# Shaping a nanobody interface against a VapC ribonuclease

The target is a bacterial PIN domain ribonuclease of the VapC toxin family. The site considered here is a surface of helices and connecting loops, with aromatic, aliphatic and charged side chains.

Target sequence: MIVLDTHTLLWWIDASAPLPVKATKIIKQAIQKKSLYISAMSFWEIAMLHKKGRLALSLEIHTWVEKVLLLPSLHIIDPTPSILINSLQLQGLSPDPADRIIVATALKLGFPLVTKDQAITSSGVVKTIWD

The binder is a nanobody of 113 residues, numbered sequentially rather than by an antibody scheme.

Starting sequence: QVQLQESGGGLVQPGGSLRLSCAASGTIDIFSQMGWYRQAPGKERELVASIFADLFIKYAESVEGRFTISRDNVKNTLYLQMNSLKPEDTAMYYCRDRFDDSWGQGTQVTVSS

Every structure and binding outcome described here is a computational prediction, not a measurement. Each round alters the best design so far, called the reference. The first reference is the starting nanobody, which cannot be placed reliably on the target.

## The CDR2 and CDR1 loops

Round 1 makes the substitutions F52G/I57Y in the binder's CDR2, where neither original residue has contacts that can be assigned. Modeling suggests that the binder loses affinity. Its position remains uncertain, so the structure offers no explanation.

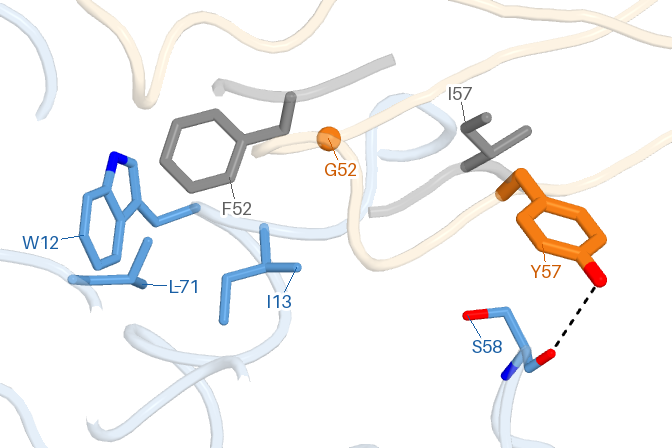
F52G/I57Y near target W12, I13, S58 and L71, with old side chains in gray, new ones in orange and target residues in blue. The close-ups each come from a single predicted structure, whose polar contacts are dashed; the description keeps to bonds found in a majority of the models.

Round 2 tries F52Q alone, exchanging the same ring for a polar amide. This binder is predicted to underperform the reference. It also lacks a dependable pose, though the result hints that a hydrophobic side chain is useful here.

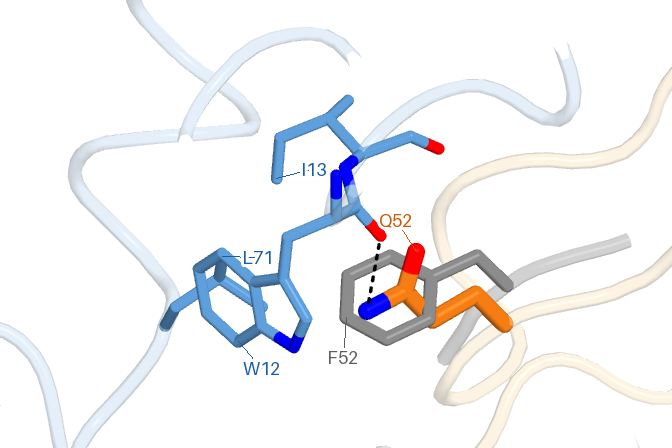
F52Q near target W12, I13 and L71.

Round 3 turns to CDR1, where Q33 has no assignable partner. Q33N shortens the side chain by one methylene, and the nanobody is predicted to stick more tightly. A defined pose emerges, with N33 hydrogen bonding to the backbone of target W12. The shorter amide may be easier to hold against the main chain. This design becomes the reference.

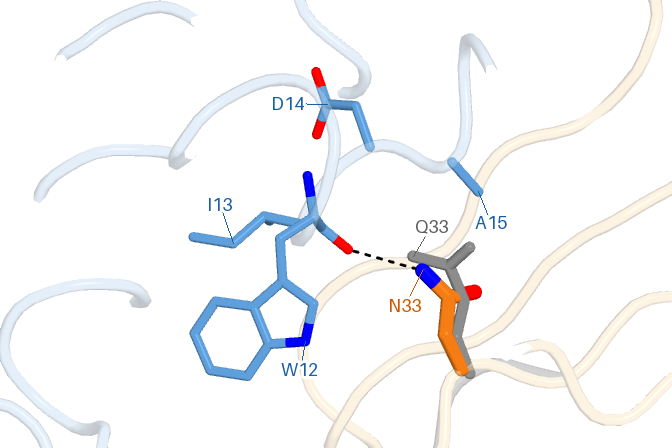
Q33N beside target W12, I13, D14 and A15.

## Contacts across CDR2 and CDR3

Round 4 combines S50A/F56L. Binder S50 only grazes target D14, whereas F56 lies against I13, W64, V68, L71 and K67. Predicted affinity falls, and the pose becomes uncertain. Leucine may cover this broad patch less well than a ring, although S50A could contribute.

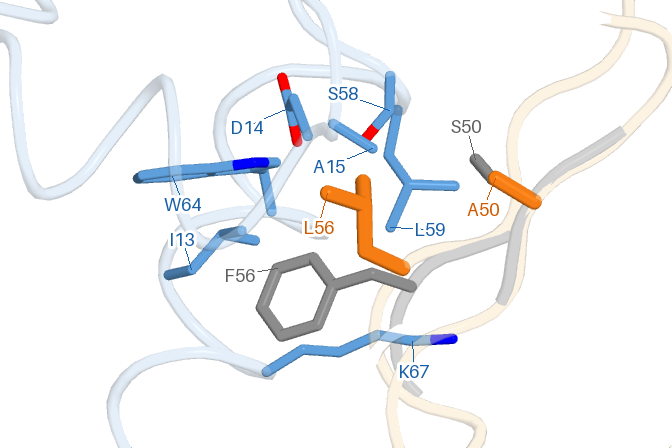
S50A/F56L laid onto the earlier pose, near target I13, D14, W64 and K67.

Round 5 introduces K58H/R98I. Binder K58 rests against target S58, and R98, in CDR3, against A15. The variant is predicted to fall far short of the reference and has no clear placement. Both substitutions replace a long, flexible cation with a shorter side chain, and their effects cannot be separated.

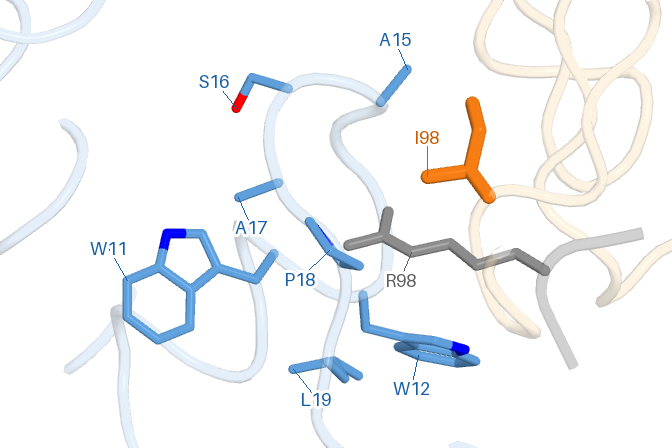
R98I near target W11, W12, A15 and L19.

Round 6 tests F52G/F56Y. In the reference, F52 contacts target W12, I13 and L71, while F56 covers the adjoining patch around W64. The computed grip is much weaker, with no settled pose. Removing one ring and adding a hydroxyl to the other plausibly disrupts a continuous nonpolar surface.

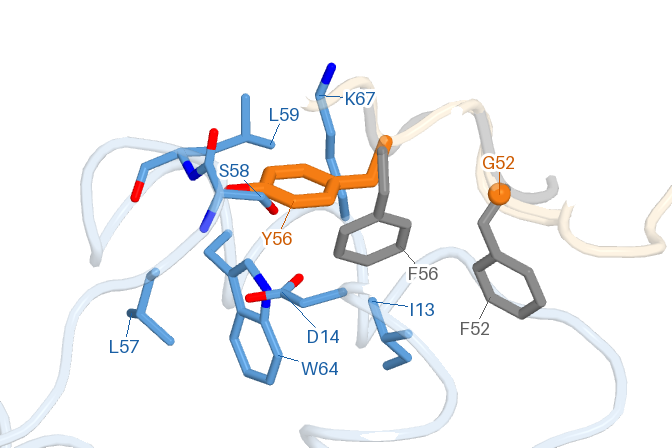
F52G/F56Y laid onto the earlier pose, near target I13, L59, W64 and K67.

Round 7 places acids at two aromatic positions with F56E/F99E. Besides the F56 contacts, this affects those of F99 in CDR3 with target W12, T24 and K28. Modeling indicates lower affinity and leaves the orientation unresolved. Although a target lysine borders each position, pairing charges probably cannot repay the loss of hydrophobic contact.

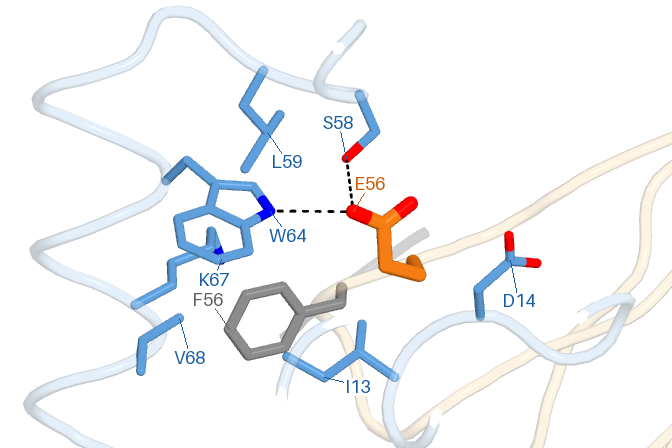
F56E near target I13, W64, K67 and V68.

Round 8 applies F52T/F99Y to the two binder rings that share target W12. This binder is expected to perform far below the reference, and it cannot be positioned reliably. Each substitution brings a hydroxyl to a largely nonpolar contact, and threonine also gives up bulk, so either could be responsible.

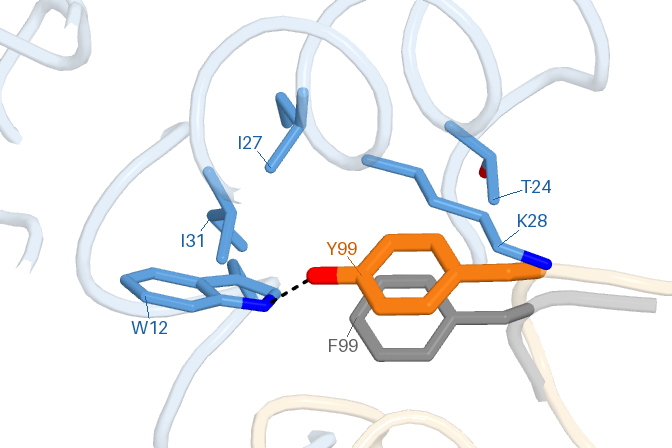
F99Y near target W12, T24, I27 and K28.

## Around the target's W12

Round 9 makes F31L in CDR1, where the phenylalanine touches target I31, L71, P72 and S73. The nanobody is predicted to hold on about as well as before. L31 keeps I31 and P72 and reaches W12 in place of L71 and S73, while binder N33 gains contact with A15. The exchange appears roughly even, and the reference keeps F31.

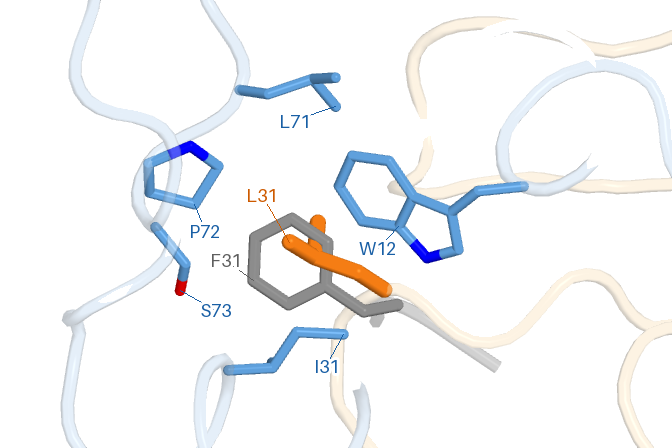
F31L among target W12, I31, L71, P72 and S73.

Round 10 pairs D29S/R98Y. Binder D29 has no consistent partner, and R98 touches only target A15. Modeling suggests a large gain in affinity.

Y98 hydrogen bonds to the backbone of target W11 and A17 and nestles against W11, W12, A15, A17 and L19. Binder F31 gains a backbone hydrogen bond to W12 but leaves L71, and N33 meets A15. Tyrosine seems well suited here, with a ring for the nonpolar side chains and a hydroxyl for the main chain. S29 still makes no lasting contact, which points toward R98Y without isolating it. Both substitutions enter the reference.

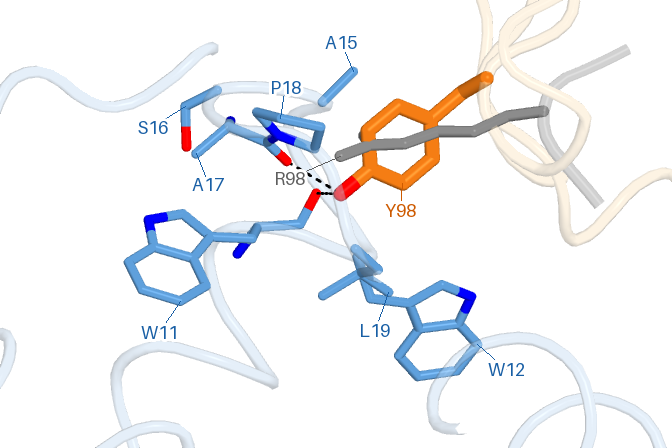
R98Y beside target W11, W12, A15, A17 and L19.

## The CDR2 patch and its surroundings

Round 11 tries F52Y/I57T. Binder F52 still lies against target W12, I13 and L71, and I57 just brushes L59. The variant is predicted to bind far less well than the reference, and its placement is doubtful. The nonpolar setting of position 52 may not accommodate a hydroxyl, but I57T might also disturb the loop.

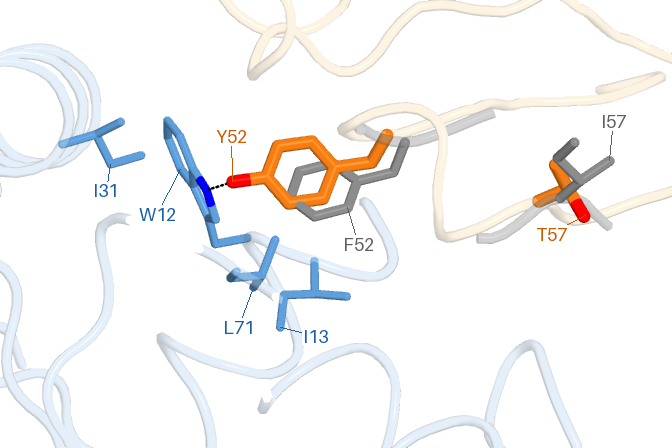
F52Y/I57T near target W12, I13, I31 and L71.

Round 12 makes A53R/D100E. Binder A53 lightly contacts target L71, and D100 forms a salt bridge with K28. The modeled binder sticks much less tightly and has no trustworthy pose. Arginine may crowd the L71 surface, or the longer acid may misalign the salt bridge despite retaining its charge.

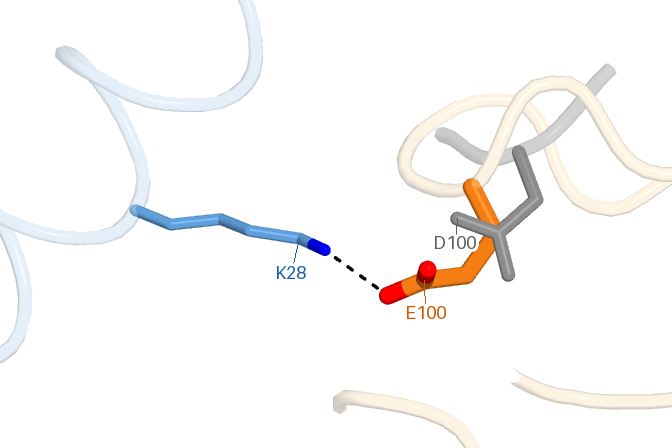
D100E beside target K28.

Round 13 changes only F56, whose ring now contacts target I13, L59, W64, K67 and V68. With F56S, predicted affinity drops sharply and the defined pose is lost. This single substitution shows the importance of the position most directly: serine presumably leaves the hydrophobic patch uncovered.

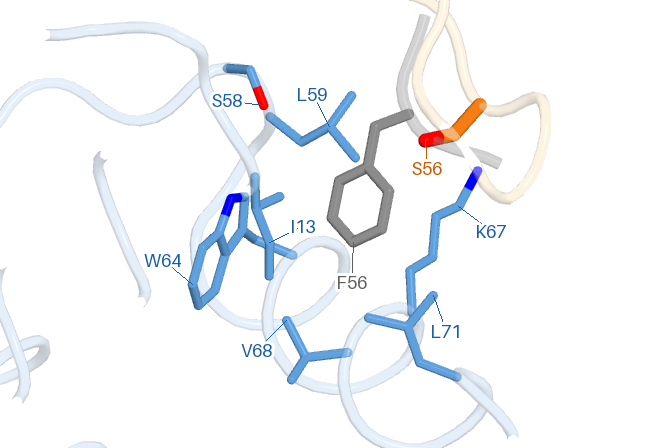
F56S laid onto the earlier pose, near target I13, L59, W64, K67 and V68.

## CDR3 against the target's helices

Round 14 tests F99Y alone. The binder's phenylalanine sits against target W12, T24, I27 and K28. The tyrosine variant is predicted to underperform the reference by a wide margin.

Y99 hydrogen bonds to the W12 backbone and retains contact with W12 and T24, but loses I27 and K28. Elsewhere, binder F56 reaches L71 and K58 bonds to the backbone of D14. However, F31 loses its hydrogen bond to W12, and Y98 loses both its bond and its packing with W11. Accommodating the hydroxyl seems to displace the neighbors, so a new hydrogen bond need not be a net gain.

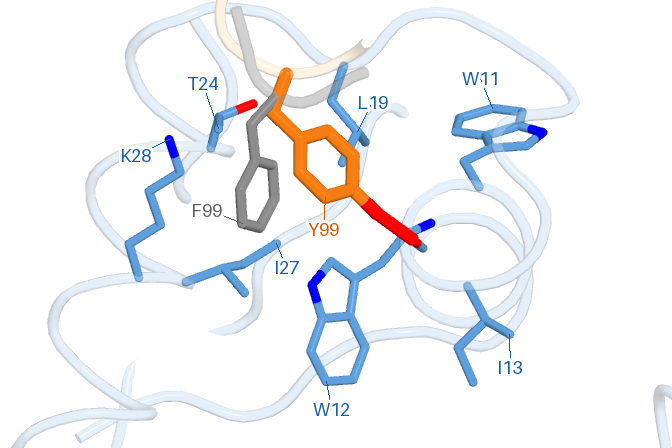
F99Y near target W11, W12, T24, I27 and K28.

Round 15 combines F31L/F99L. Binder F31 contacts target W12, I31 and P72 and bonds through its backbone to W12, while F99 occupies the site between W12, T24, I27 and K28. The pair is predicted to make the nanobody stick much more tightly.

Both leucines keep their predecessors' partners, and binder K58 gains a hydrogen bond to the D14 backbone. These contacts alone do not explain so large a gain, although smaller nonpolar side chains may fit more comfortably around W12. F31L was roughly neutral in an earlier background, but F99L is never tested alone, so the credit belongs to the pair. This design becomes the reference.

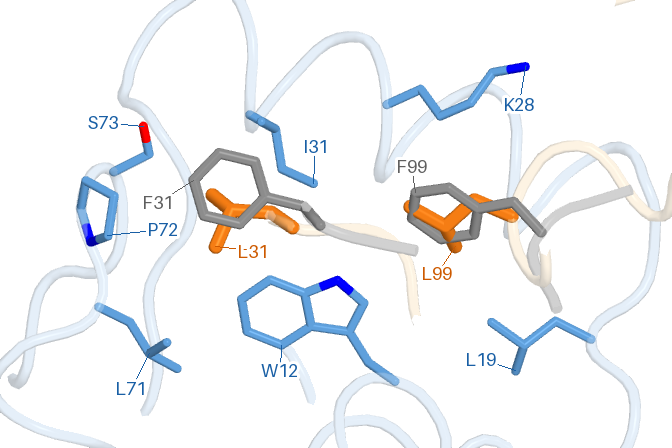
F31L/F99L around target W12, K28, I31 and P72.

Round 16 introduces Y98D/L99N. Binder Y98 bonds to the backbone of target W11 and A17 and contacts W11, W12, A15 and L19, while L99 meets W12, T24, I27 and K28. Modeling suggests a severe loss of affinity, with no reliable pose. Short polar residues probably cannot replace the nonpolar surface of these two side chains, and the reference stands.

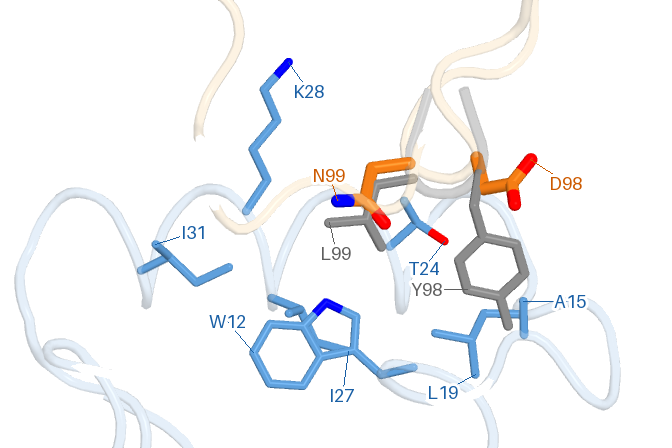
Y98D/L99N near target W12, A15, L19, I27 and K28.

## What the target asks of a binder

The best design is that of round 15, carrying D29S/F31L/Q33N/R98Y/F99L. It has a well-defined modeled interface and is predicted to bind far better than the starting nanobody.

Final sequence: QVQLQESGGGLVQPGGSLRLSCAASGTISILSNMGWYRQAPGKERELVASIFADLFIKYAESVEGRFTISRDNVKNTLYLQMNSLKPEDTAMYYCRDYLDDSWGQGTQVTVSS

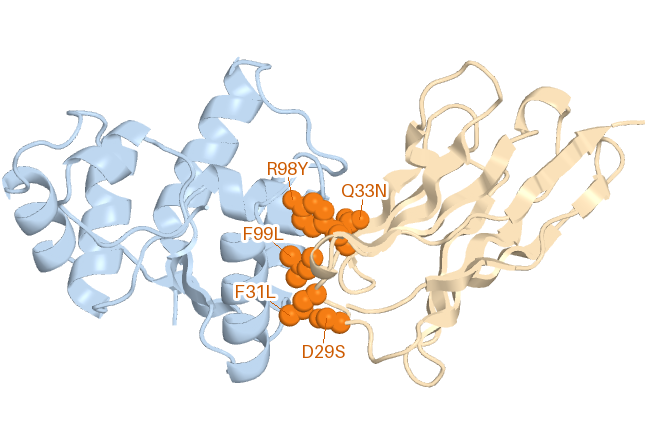
The final complex, with the target in pale blue, the binder in pale orange and side chains that differ from the start as orange spheres.

The predictions favor a hydrophobic enclosure of target W12, formed by binder L31, F52, Y98 and L99. Leucines suit positions 31 and 99 together, while tyrosine at 98 combines packing with hydrogen bonds to the target backbone. In CDR2, phenylalanine is preferred at both 52 and 56, the latter covering the patch around target W64. Binder L55, which is never varied, extends the interface to K67 and L70.

The favored polar contacts are mostly to the target's main chain. In the final model, the short amide of binder N33 bonds to the backbone of I13, and K58 to that of D14, while D100 supplies a salt bridge to K28.

The predictions argue against serine at 56 and tyrosine at 99. Less directly, since most such substitutions come in pairs, they discourage shrinking the CDR2 rings, adding hydroxyls to them, or placing acids or short polar residues at 56, 98 or 99. On this surface, a polar group appears to help when it reaches a partner without disturbing the surrounding hydrophobic fit.